Biochemist: What is the target? I have it as a GIY-YIG domain-containing protein from the Bacteroidota/Chlorobiota group, possibly just one domain of it.
Target sequence: MFDELEKYKQKDHFFFMGEEEEIYSVCNAPRAESGVYIVYALQGGGIELVYIGSSGKVNNKGKIRHQLGGLYDEIVGLHMFAKETRKKSLGQKLKAEKIEALDVYWYVTLDSENKDIPLFVKATIMQRFYEMSGRLPRWNKEF
The binder is a 64-residue minibinder.
Starting sequence: MPSREEIRREKQRLLDEAARRGDLERAAETVFEAYSEHGIELNVPKASKREILKTVFRIALANQ

The predicted pose of the binder on its target:
Amino acid sequence: MFDELEKYKQKDHFFFMGEEEEIYSVCNAPRAESGVYIVYALQGGGIELVYIGSSGKVNNKGKIRHQLGGLYDEIVGLHMFAKETRKKSLGQKLKAEKIEALDVYWYVTLDSENKDIPLFVKATIMQRFYEMSGRLPRWNKEF
Amino acid sequence: MPSREEIRREKQRLLDEAARRGDLERAAETVFEAYSEHGIELNVPKASKREILKTVFRIALANQ
């Protein structure tokens, strides 16, 4: 969907079927890398992009600040949801919304070959989504 | 014009047949068509559910 993300060499995706598995057992995102991720949901007869997220920062001395646990922890920690609702299992949340499955794509944007700030890449693809659809992804409450 | 329930029964029959034969691509196509064209959810075989739904995502994203 976003051609500019194809340049990143460290990328993959994983699939989550809700009730029959745990996201921590299927998430293949790296624990020590920073970048962006995109969540697609199968719901209501179609696939919907429901969230755009990121992990990692660069400080005012140019130092890369990998968040503890990297992209893995950002995704498995369910940061796509409000803090107060993270106690429920992801499977329960998906069932409540009648979502059949998620497909999660992740991309390392800060490494030895790429110096793209995760929040900037996130904002770029968020802006493109907004231009295409007139709204944010429905799990991105604001931006 | 077939009712939504008649469509669901026929698509479910086709899915069950494809699953019985191990025809994963046909099963995924049947599920994708049911979702995208009719807004219908089918009972996906548990033994093949993960792979069928992965293929559904592949088909759906390629069409976006």
């Amino acid at each position: 969907m976003f051609d500019e993300l194809e340049k990143y060499k460290q990328k993959d995706h994983f699939f989550f079927m809700g009730e029959e598995e745990e996201i921590y057992s299927v998430c293949n995102a790296p624990r020590a890398e920073s970048g962006v991720y995109i969540v697609y949901a199968l719901q209501g007869g179609g696939i919907e992009l429901v969230y755009i997220g990121s992990s990692g920062k660069v400080n005012n001395k140019g130092k890369i600040r990998h968040q503890l646990g990297g992209l893995y922890d950002e995704i498995v920690g369910l940061h796509m949801f409000a803090k107060e609702t993270r106690k429920k299992s992801l499977g329960q949340k998906l069932k409540a919304e009648k979502i059949e499955a998620l497909d999660v794509y992740w991309y390392v944007t800060l490494d030895s070959e790429n110096k793209d700030i995760p929040l900037f890449v996130k904002a770029t693809i968020m802006q493109r989504f907004y231009e295409m659809s007139g709204r944010l992804p429905r799990w991105n409450k604001e931006f | 014009m077939p009712s939504r329930e008649e469509i669901r029964r026929e698509k479910q029959r086709l899915l069950d047949e494809a699953a019985r034969r191990g025809d994963l691509e046909r099963a995924a196509e049947t599920v994708f068509e049911a979702y995208s064209e009719h807004g219908i959810e089918l009972n996906v075989p548990k033994a093949s559910k993960r792979e069928i739904l992965k293929t559904v995502f592949r088909i759906a994203l390629a069409n976006q």

Structural biologist: GIY-YIG domains are best known from enzymes that cut DNA. The site here is mostly nonpolar strand surface on the target: F15, Y40, A41, L42, I47, L49, A101, L102 and Y105. Glycines G44, G45 and G46 lie to one side, M1 and M17 add nonpolar loop surface, and E21, E48, E100 and D103 bring negative charge.

Biochemist: How does the starting binder sit on it?

Structural biologist: Mainly through helix 3. F57 is central, touching F15, Y40, A41, L42, I47, A101, L102 and D103. L53 meets F15 and L42, L61 meets Y40 and Y105, and R50 pairs with E21. On helix 2, Y35 rests against L42 and G45. None of this has been tested in the laboratory; structures and outcomes alike are model predictions. I compare each step with the parent sequence, meaning the best design so far.

Biochemist: The first step makes two edits on helix 3, L53F and V56L. What happens?

Structural biologist: The pair is predicted to boost binding by a large margin, so both edits enter the parent sequence. L53 touches the target's F15 and L42; F53 reaches M17, L42 and E100. V56 only grazes L42, whereas L56 rests on L42 and I47. R50 loses a hydrogen bond to the backbone of F15. The likely gain is more nonpolar surface against the target, though the edits aren't separated.

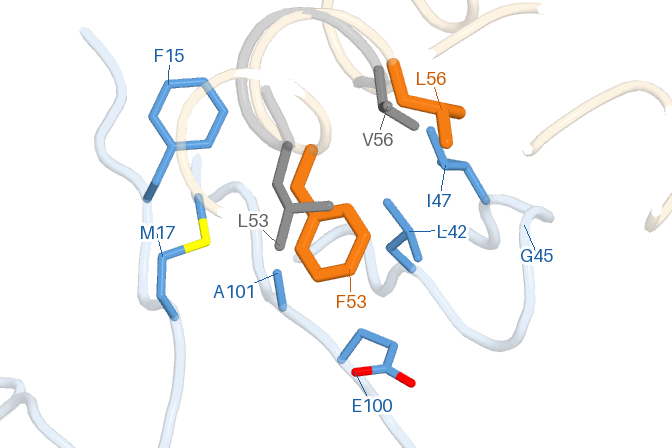
Close-up of L53F and V56L, with old side chains gray, new ones orange and target residues F15, M17, L42, G45, I47, E100 and A101 blue. These views use one predicted model apiece and draw its polar contacts as dashes; some don't hold up in repeat predictions, and the text doesn't count them.

Biochemist: Next come L56D, F57N and L61M, all on helix 3.

Structural biologist: Together they are predicted to be severely damaging, and the parent sequence stays. The model no longer places the binder reliably, so the new contacts can't be read. In the parent, L56 covers L42 and I47, F57 spans the nonpolar center, and L61 meets Y40 and Y105. A plausible reason is that D56 and N57 put charge and polarity where the target offers mostly nonpolar surface.

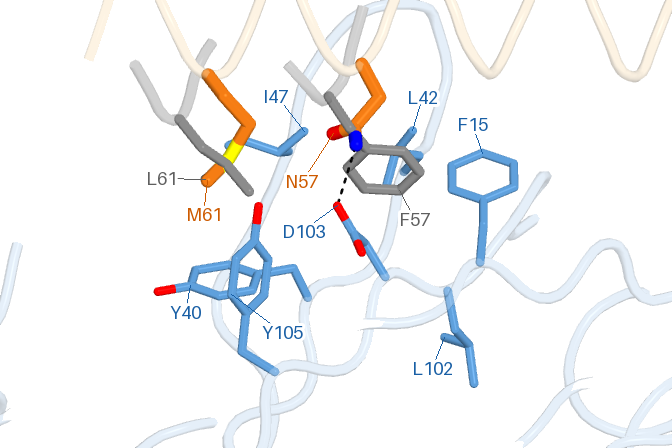
Close-up of F57N and L61M with target residues F15, Y40, L42, I47, L102, D103 and Y105.

Biochemist: What about V31I and E37V on helix 2, with F53L and F57M on helix 3?

Structural biologist: Computed binding goes down, plainly but not drastically, and the edits are dropped. M57 keeps F15, L42, I47 and D103 but gives up Y40, A41, A101 and L102. L53 returns to F15 and L42, leaving M17 and E100. R50 regains its hydrogen bond to the backbone of F15, yet that doesn't rescue the design. Residue 31 stays at the fringe near G44 and G45, and 37 has no steady contact. Methionine probably covers less of the site than the phenylalanine ring.

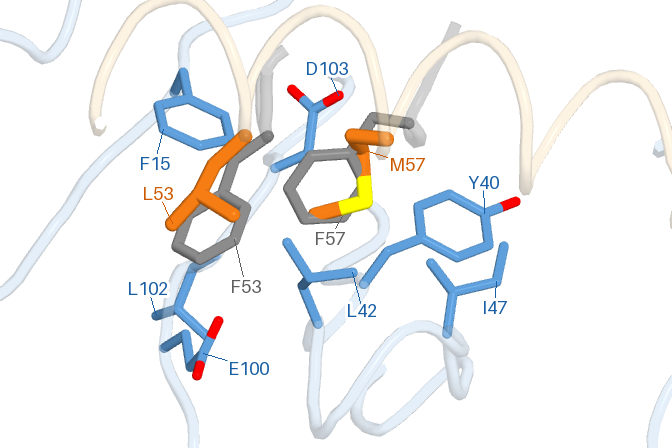
Close-up of F57M and F53L with target residues F15, Y40, L42, I47, E100, L102 and D103.

Biochemist: The following step combines K11L on helix 1, Y35H on helix 2 and A60G on helix 3.

Structural biologist: It is predicted to be tolerated, with no clear change, so the parent sequence stays. Y35 already lies against G44, G45 and G46; H35 keeps all three and adds a hydrogen bond to the backbone of G44. G60 loses most of A60's contact with I47, and L56 leaves I47 too. Residue 11 has no steady contact either way. Perhaps the new hydrogen bond offsets the lost nonpolar contact.

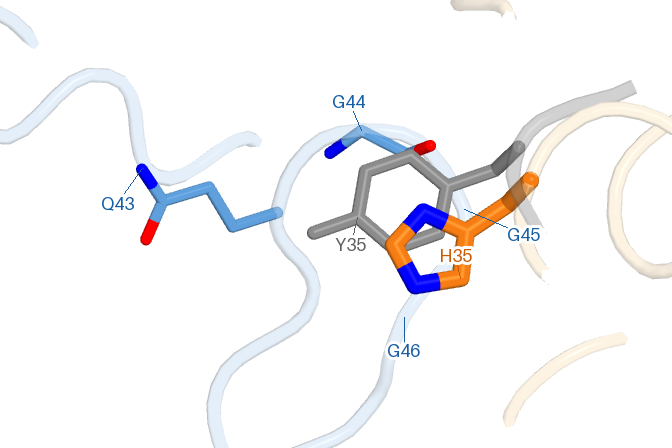
Close-up of Y35H with target residues Q43, G44, G45 and G46.

Biochemist: And V31H on helix 2, with K54F and L56F on helix 3?

Structural biologist: The predicted effect is strongly negative, and nothing is carried forward. The binder's placement becomes unclear. Before the edits, V31 lies at the edge of G44 and G45, K54 touches F15 and M17, and L56 touches L42 and I47. Phenylalanine may be too bulky at 56, but with three edits at once that is only a possibility.

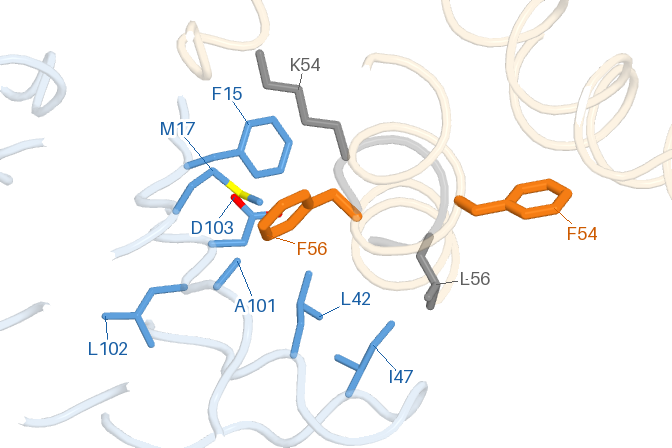
Close-up of L56F and K54F with target residues F15, M17, L42, I47, A101, L102 and D103.

Biochemist: Try Y35R with F53L and K54R.

Structural biologist: This is predicted to diminish binding heavily; the parent sequence stands. Again there is no dependable placement to explain why. What is at stake is Y35 against the three glycines, F53 against M17, L42 and E100, and K54 against F15 and M17. K54R keeps the positive charge, so losing charge there can't be the cause.

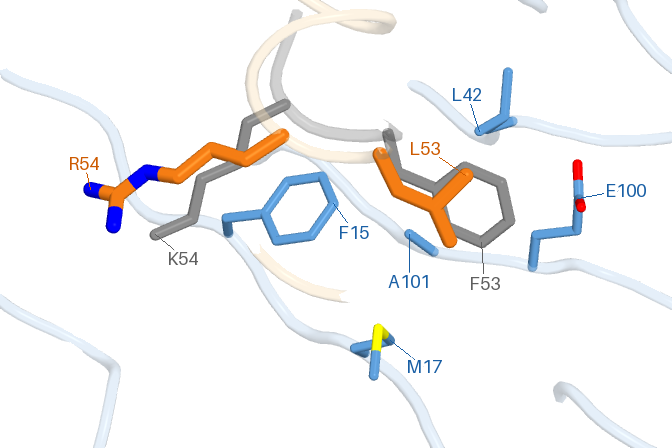
Close-up of F53L and K54R with target residues F15, M17, L42, E100 and A101.

Biochemist: How does F53L fare alongside L61Y and Q64I, near the binder's end?

Structural biologist: Computed binding drops sharply, and the edits are discarded. Here the contacts can be read. Y61 keeps Y40, gains I47 and a hydrogen bond to D103, but leaves Y105. L53 loses E100, and I64 loses Q64's light touch on M1 and Y40. Meanwhile L56 leaves I47, and F57 leaves Y40 and A41. The one new polar bond probably doesn't repay that lost nonpolar contact.

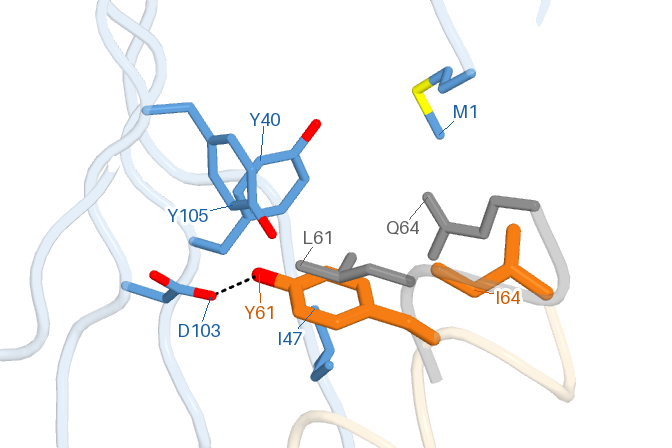
Close-up of L61Y and Q64I with target residues M1, Y40, I47, D103 and Y105.

Biochemist: Y35H returns, this time with L61I.

Structural biologist: The pair is predicted to be neutral, so the parent sequence is kept. H35 holds on to G45 and G46 but not G44, and no hydrogen bond appears this time. I61 still meets Y40 and Y105, as L61 does. That fits the chemistry: isoleucine and leucine are equally nonpolar and equal in size. Elsewhere, binder E41 moves close to target E100, an unhelpful pairing of like charges.

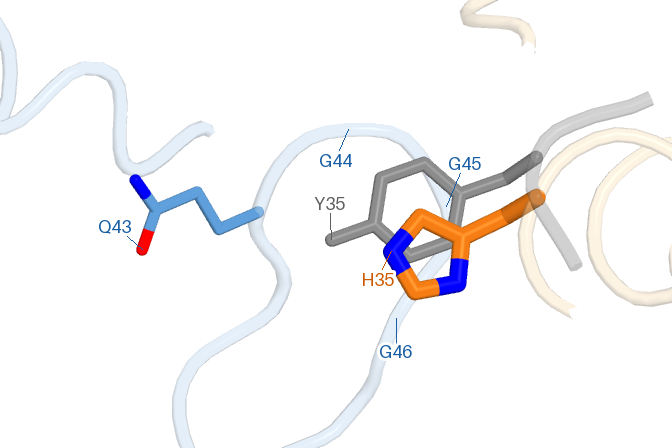
Close-up of Y35H with target residues Q43, G44, G45 and G46.

Biochemist: Now E41D in the loop, with R50I, F57H and L61K on helix 3.

Structural biologist: The set is predicted to be highly damaging and goes no further. The model loses a clear placement. In the parent, E41 lies on G44, R50 touches M17 and pairs with E21, F57 fills the center, and L61 covers Y40 and Y105. One likely cost is R50I, which removes the positive charge facing E21, but the other edits may matter as much.

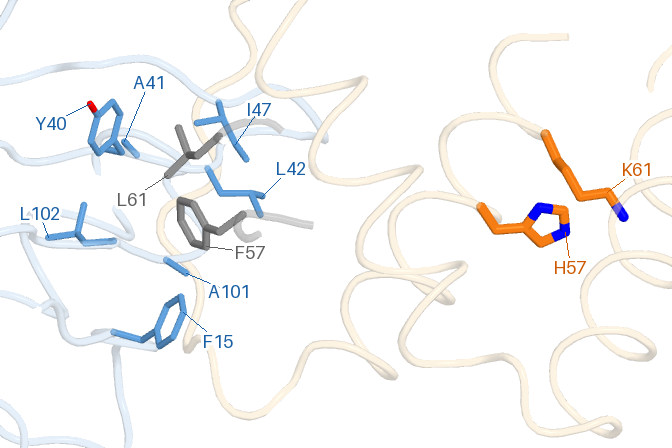
Close-up of F57H and L61K, the variant laid onto the earlier design's pose, with target residues F15, Y40, A41, L42, I47, A101 and L102.

Biochemist: Next, Y35L, F53Y, L56F and F57I.

Structural biologist: Binding is predicted to fall a long way, and the parent sequence remains. No trustworthy placement emerges, so the contacts can't apportion blame. All four positions touch the target in the parent. I57 is nonpolar, like F57, but lacks the aromatic ring, so it probably can't cover the same broad surface.

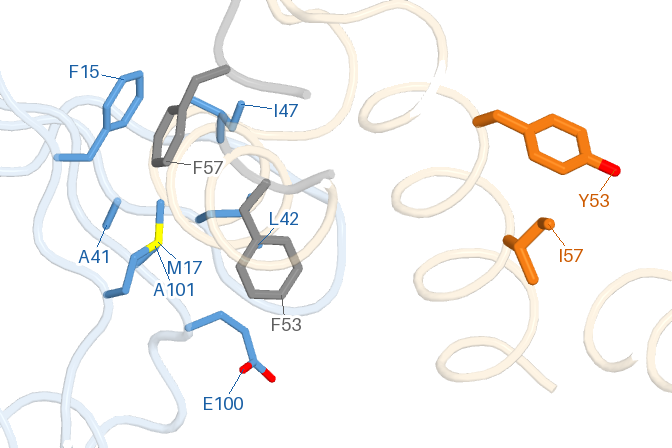
Close-up of F57I and F53Y, the variant laid onto the earlier design's pose, with target residues F15, M17, A41, L42, I47, E100 and A101.

Biochemist: What of R50L, L56M and A60G?

Structural biologist: The predicted effect is negative and large, so they are set aside. The binding pose is lost here too. A60G sits in an earlier neutral step, which makes it a less likely culprit by itself. R50L gives up the charge pairing with E21, a reasonable suspect. L56M is harder to judge, since methionine is also nonpolar.

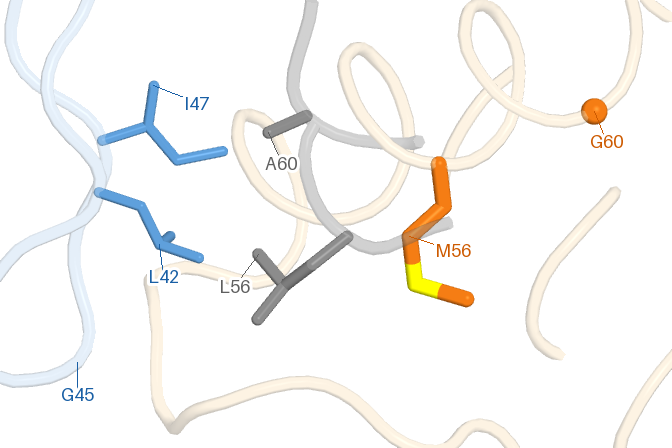
Close-up of L56M and A60G with target residues L42, G45 and I47.

Biochemist: Then Y35S, K54R, L56A and A60L.

Structural biologist: Together they are predicted to be very harmful, and the parent sequence holds. S35 hydrogen-bonds to the backbone of G44 and G45 but no longer rests on the glycines as Y35 does. A56 keeps L42 and loses I47, while R54 has only faint contact with H13 and F15. There are gains: L60 adds G46 to I47, and K49 pairs with E19. The small side chains at 35 and 56 probably leave too much surface uncovered.

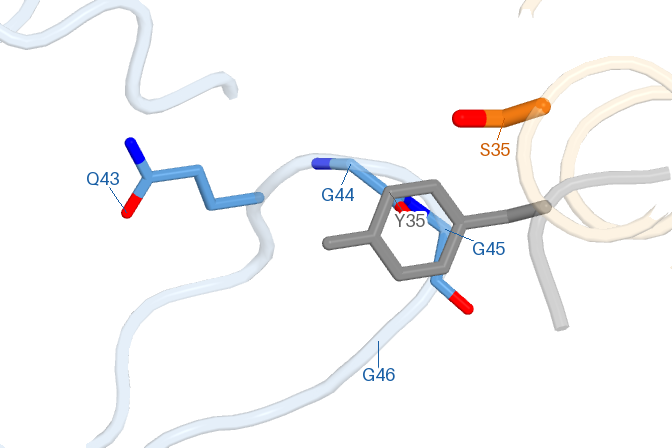
Close-up of Y35S with target residues Q43, G44, G45 and G46.

Biochemist: A shorter step: F57L with L61Q.

Structural biologist: Computed binding goes down steeply, and neither edit is kept. The placement is again unclear. F57 loses its ring and L61 becomes polar at a position that faces Y40 and Y105. Either change could plausibly hurt; this step can't tell them apart.

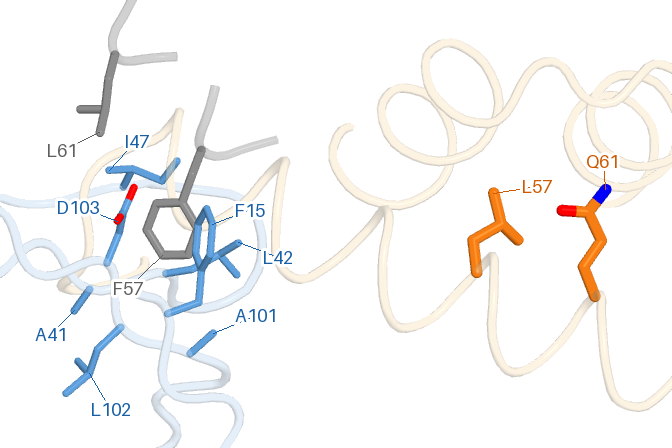
Close-up of F57L and L61Q, the variant laid onto the earlier design's pose, with target residues F15, A41, L42, I47, A101, L102 and D103.

Biochemist: Y35H, A60G and L61I now come together, with N63S added on helix 3.

Structural biologist: The combination is predicted to be advantageous, a plain gain, and all four edits join the parent sequence. H35 keeps G45 and G46 and hydrogen-bonds to the backbone of G44. I61 retains Y40 and Y105, while G60 barely reaches I47. Q64 gains a hydrogen bond to the backbone of I47, and L56 trades I47 for G45. Residue 63 has no steady contact. The two new hydrogen bonds may help, but no single edit can claim the credit.

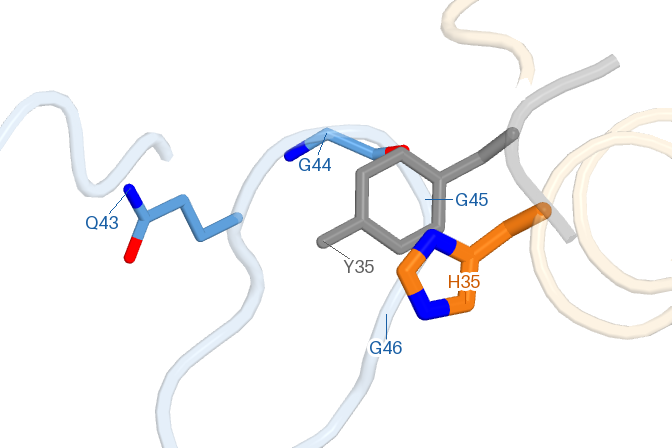
Close-up of Y35H with target residues Q43, G44, G45 and G46.

Biochemist: From that parent, K11L on helix 1, T55R on helix 3 and Q64M at the end.

Structural biologist: These are predicted to boost binding, again plainly, and all three are carried forward. M64 gives up Q64's hydrogen bond to the backbone of I47 but rests on M1, Y40, I47 and E48. Nonpolar methionine suits that mostly nonpolar patch, so Q64M is the likeliest contributor. Residues 11 and 55 make no steady contact before or after, so any effect of theirs is unexplained.

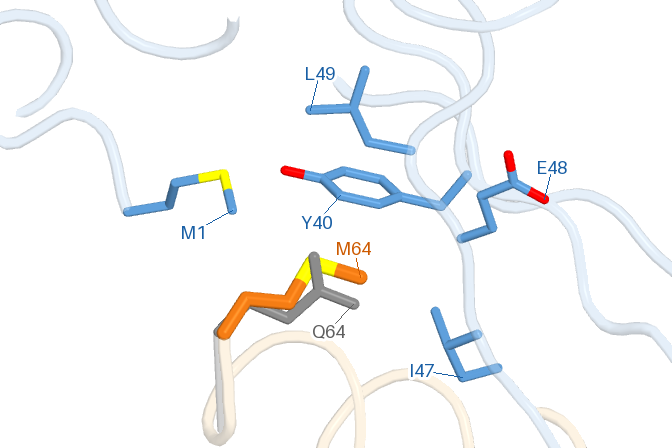
Close-up of Q64M with target residues M1, Y40, I47, E48 and L49.

Biochemist: What do K49E, K54R and F57L do?

Structural biologist: They are predicted to be strongly damaging, so the parent sequence is unchanged. L57 keeps F15, L42, I47 and D103 but loses Y40, A41, A101 and L102. E49 nearly loses M17, R54 stays on F15, and H35 drops its hydrogen bond to G44. I61 gains D103, without rescuing the design. Leucine's smaller reach at 57 is a likely part of the cost.

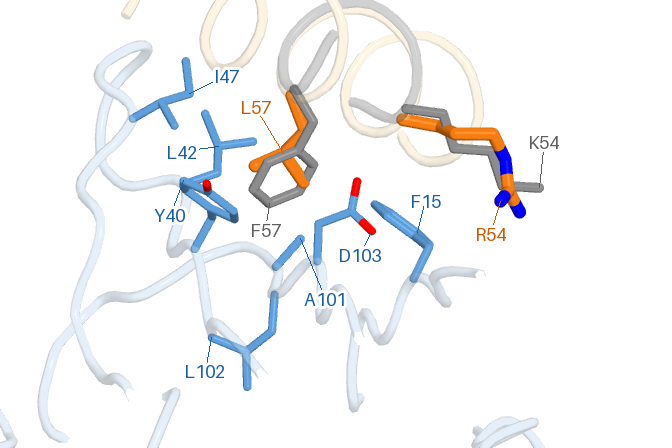
Close-up of F57L and K54R with target residues F15, Y40, L42, I47, A101, L102 and D103.

Biochemist: And H35R with L56A?

Structural biologist: The predicted effect is sharply negative; both are rejected. R35 looks busy: it touches L42, Q43 and G46, hydrogen-bonds to the backbone of Q43 and pairs with E100. But A56 loses L42 and G45, keeping only a slight touch on I47. The lost nonpolar bulk at 56 may outweigh the new polar contacts, though the edits aren't separated.

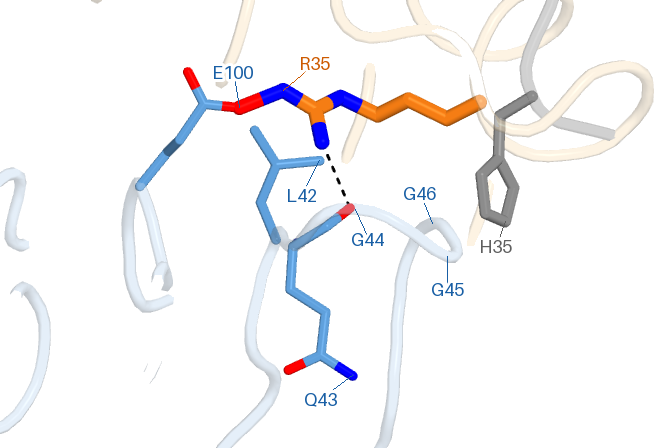
Close-up of H35R with target residues L42, Q43, G44, G45, G46 and E100.

Biochemist: Consider E41S, K54L and F57R.

Structural biologist: Computed binding falls drastically, and the parent sequence stays. The model finds no clear placement. E41S removes the like charge near E100, yet the set still fares badly. R57 probably suits the nonpolar center poorly, being charged where F57 is a nonpolar ring.

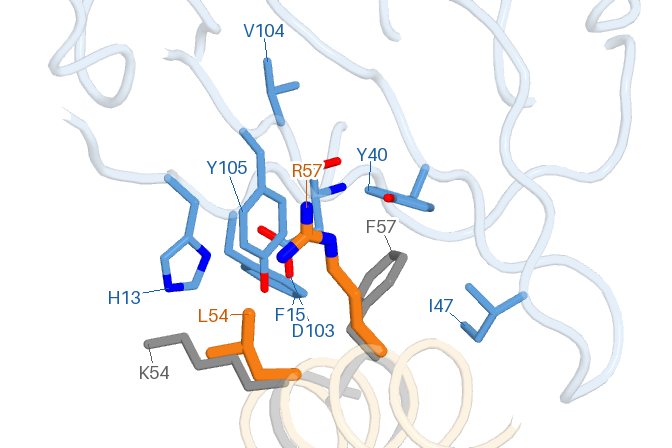
Close-up of F57R and K54L, the variant laid onto the earlier design's pose, with target residues H13, F15, Y40, I47, D103, V104 and Y105.

Biochemist: So which design stands at the end?

Structural biologist: The one completed by K11L, T55R and Q64M. It is predicted to bind far better than the starting design, with a clearly placed interface.
Final sequence: MPSREEIRRELQRLLDEAARRGDLERAAETVFEAHSEHGIELNVPKASKREIFKRLFRIGIASM

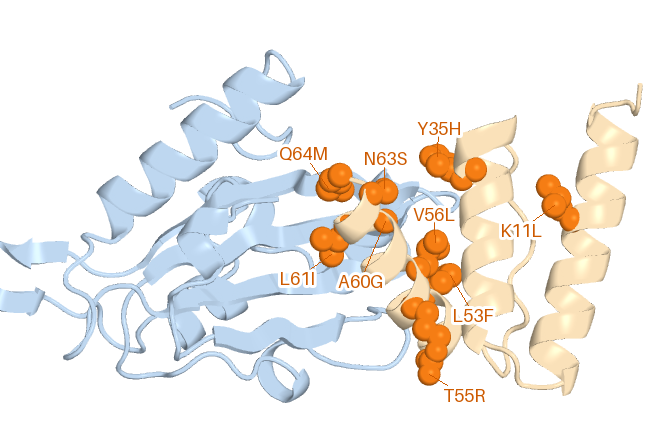
The whole final complex, with the target pale blue, the binder pale orange and the side chains that differ from the start shown as orange spheres.

Biochemist: What does this target want from a binder?

Structural biologist: The predictions favor a nonpolar helix 3 centered on F57. Every replacement tried there, whether M, L, I, H, N or R, sits in a step that fares worse, though always with other edits. F53 and L56 arrive together with a large predicted gain, and steps that change either one lose ground. At 61, leucine or isoleucine suits Y40 and Y105; M, Y, K and Q appear only in damaging sets. At 64, methionine looks promising against M1, Y40 and I47.

Biochemist: And the polar positions?

Structural biologist: Keep R50 to pair with E21; both nonpolar replacements coincide with large losses. K49 and K54 are best left as lysine on present evidence. Beside the glycines, Y35 and H35 are both workable, while R, L and S occur only in damaging steps. A60G is tolerated in some settings. Avoid polar or charged side chains at the nonpolar center, and don't count on one new hydrogen bond or charge pair to repay lost nonpolar contact. E41 near E100 remains a possible weak spot, but neither D nor S has helped in the combinations tried.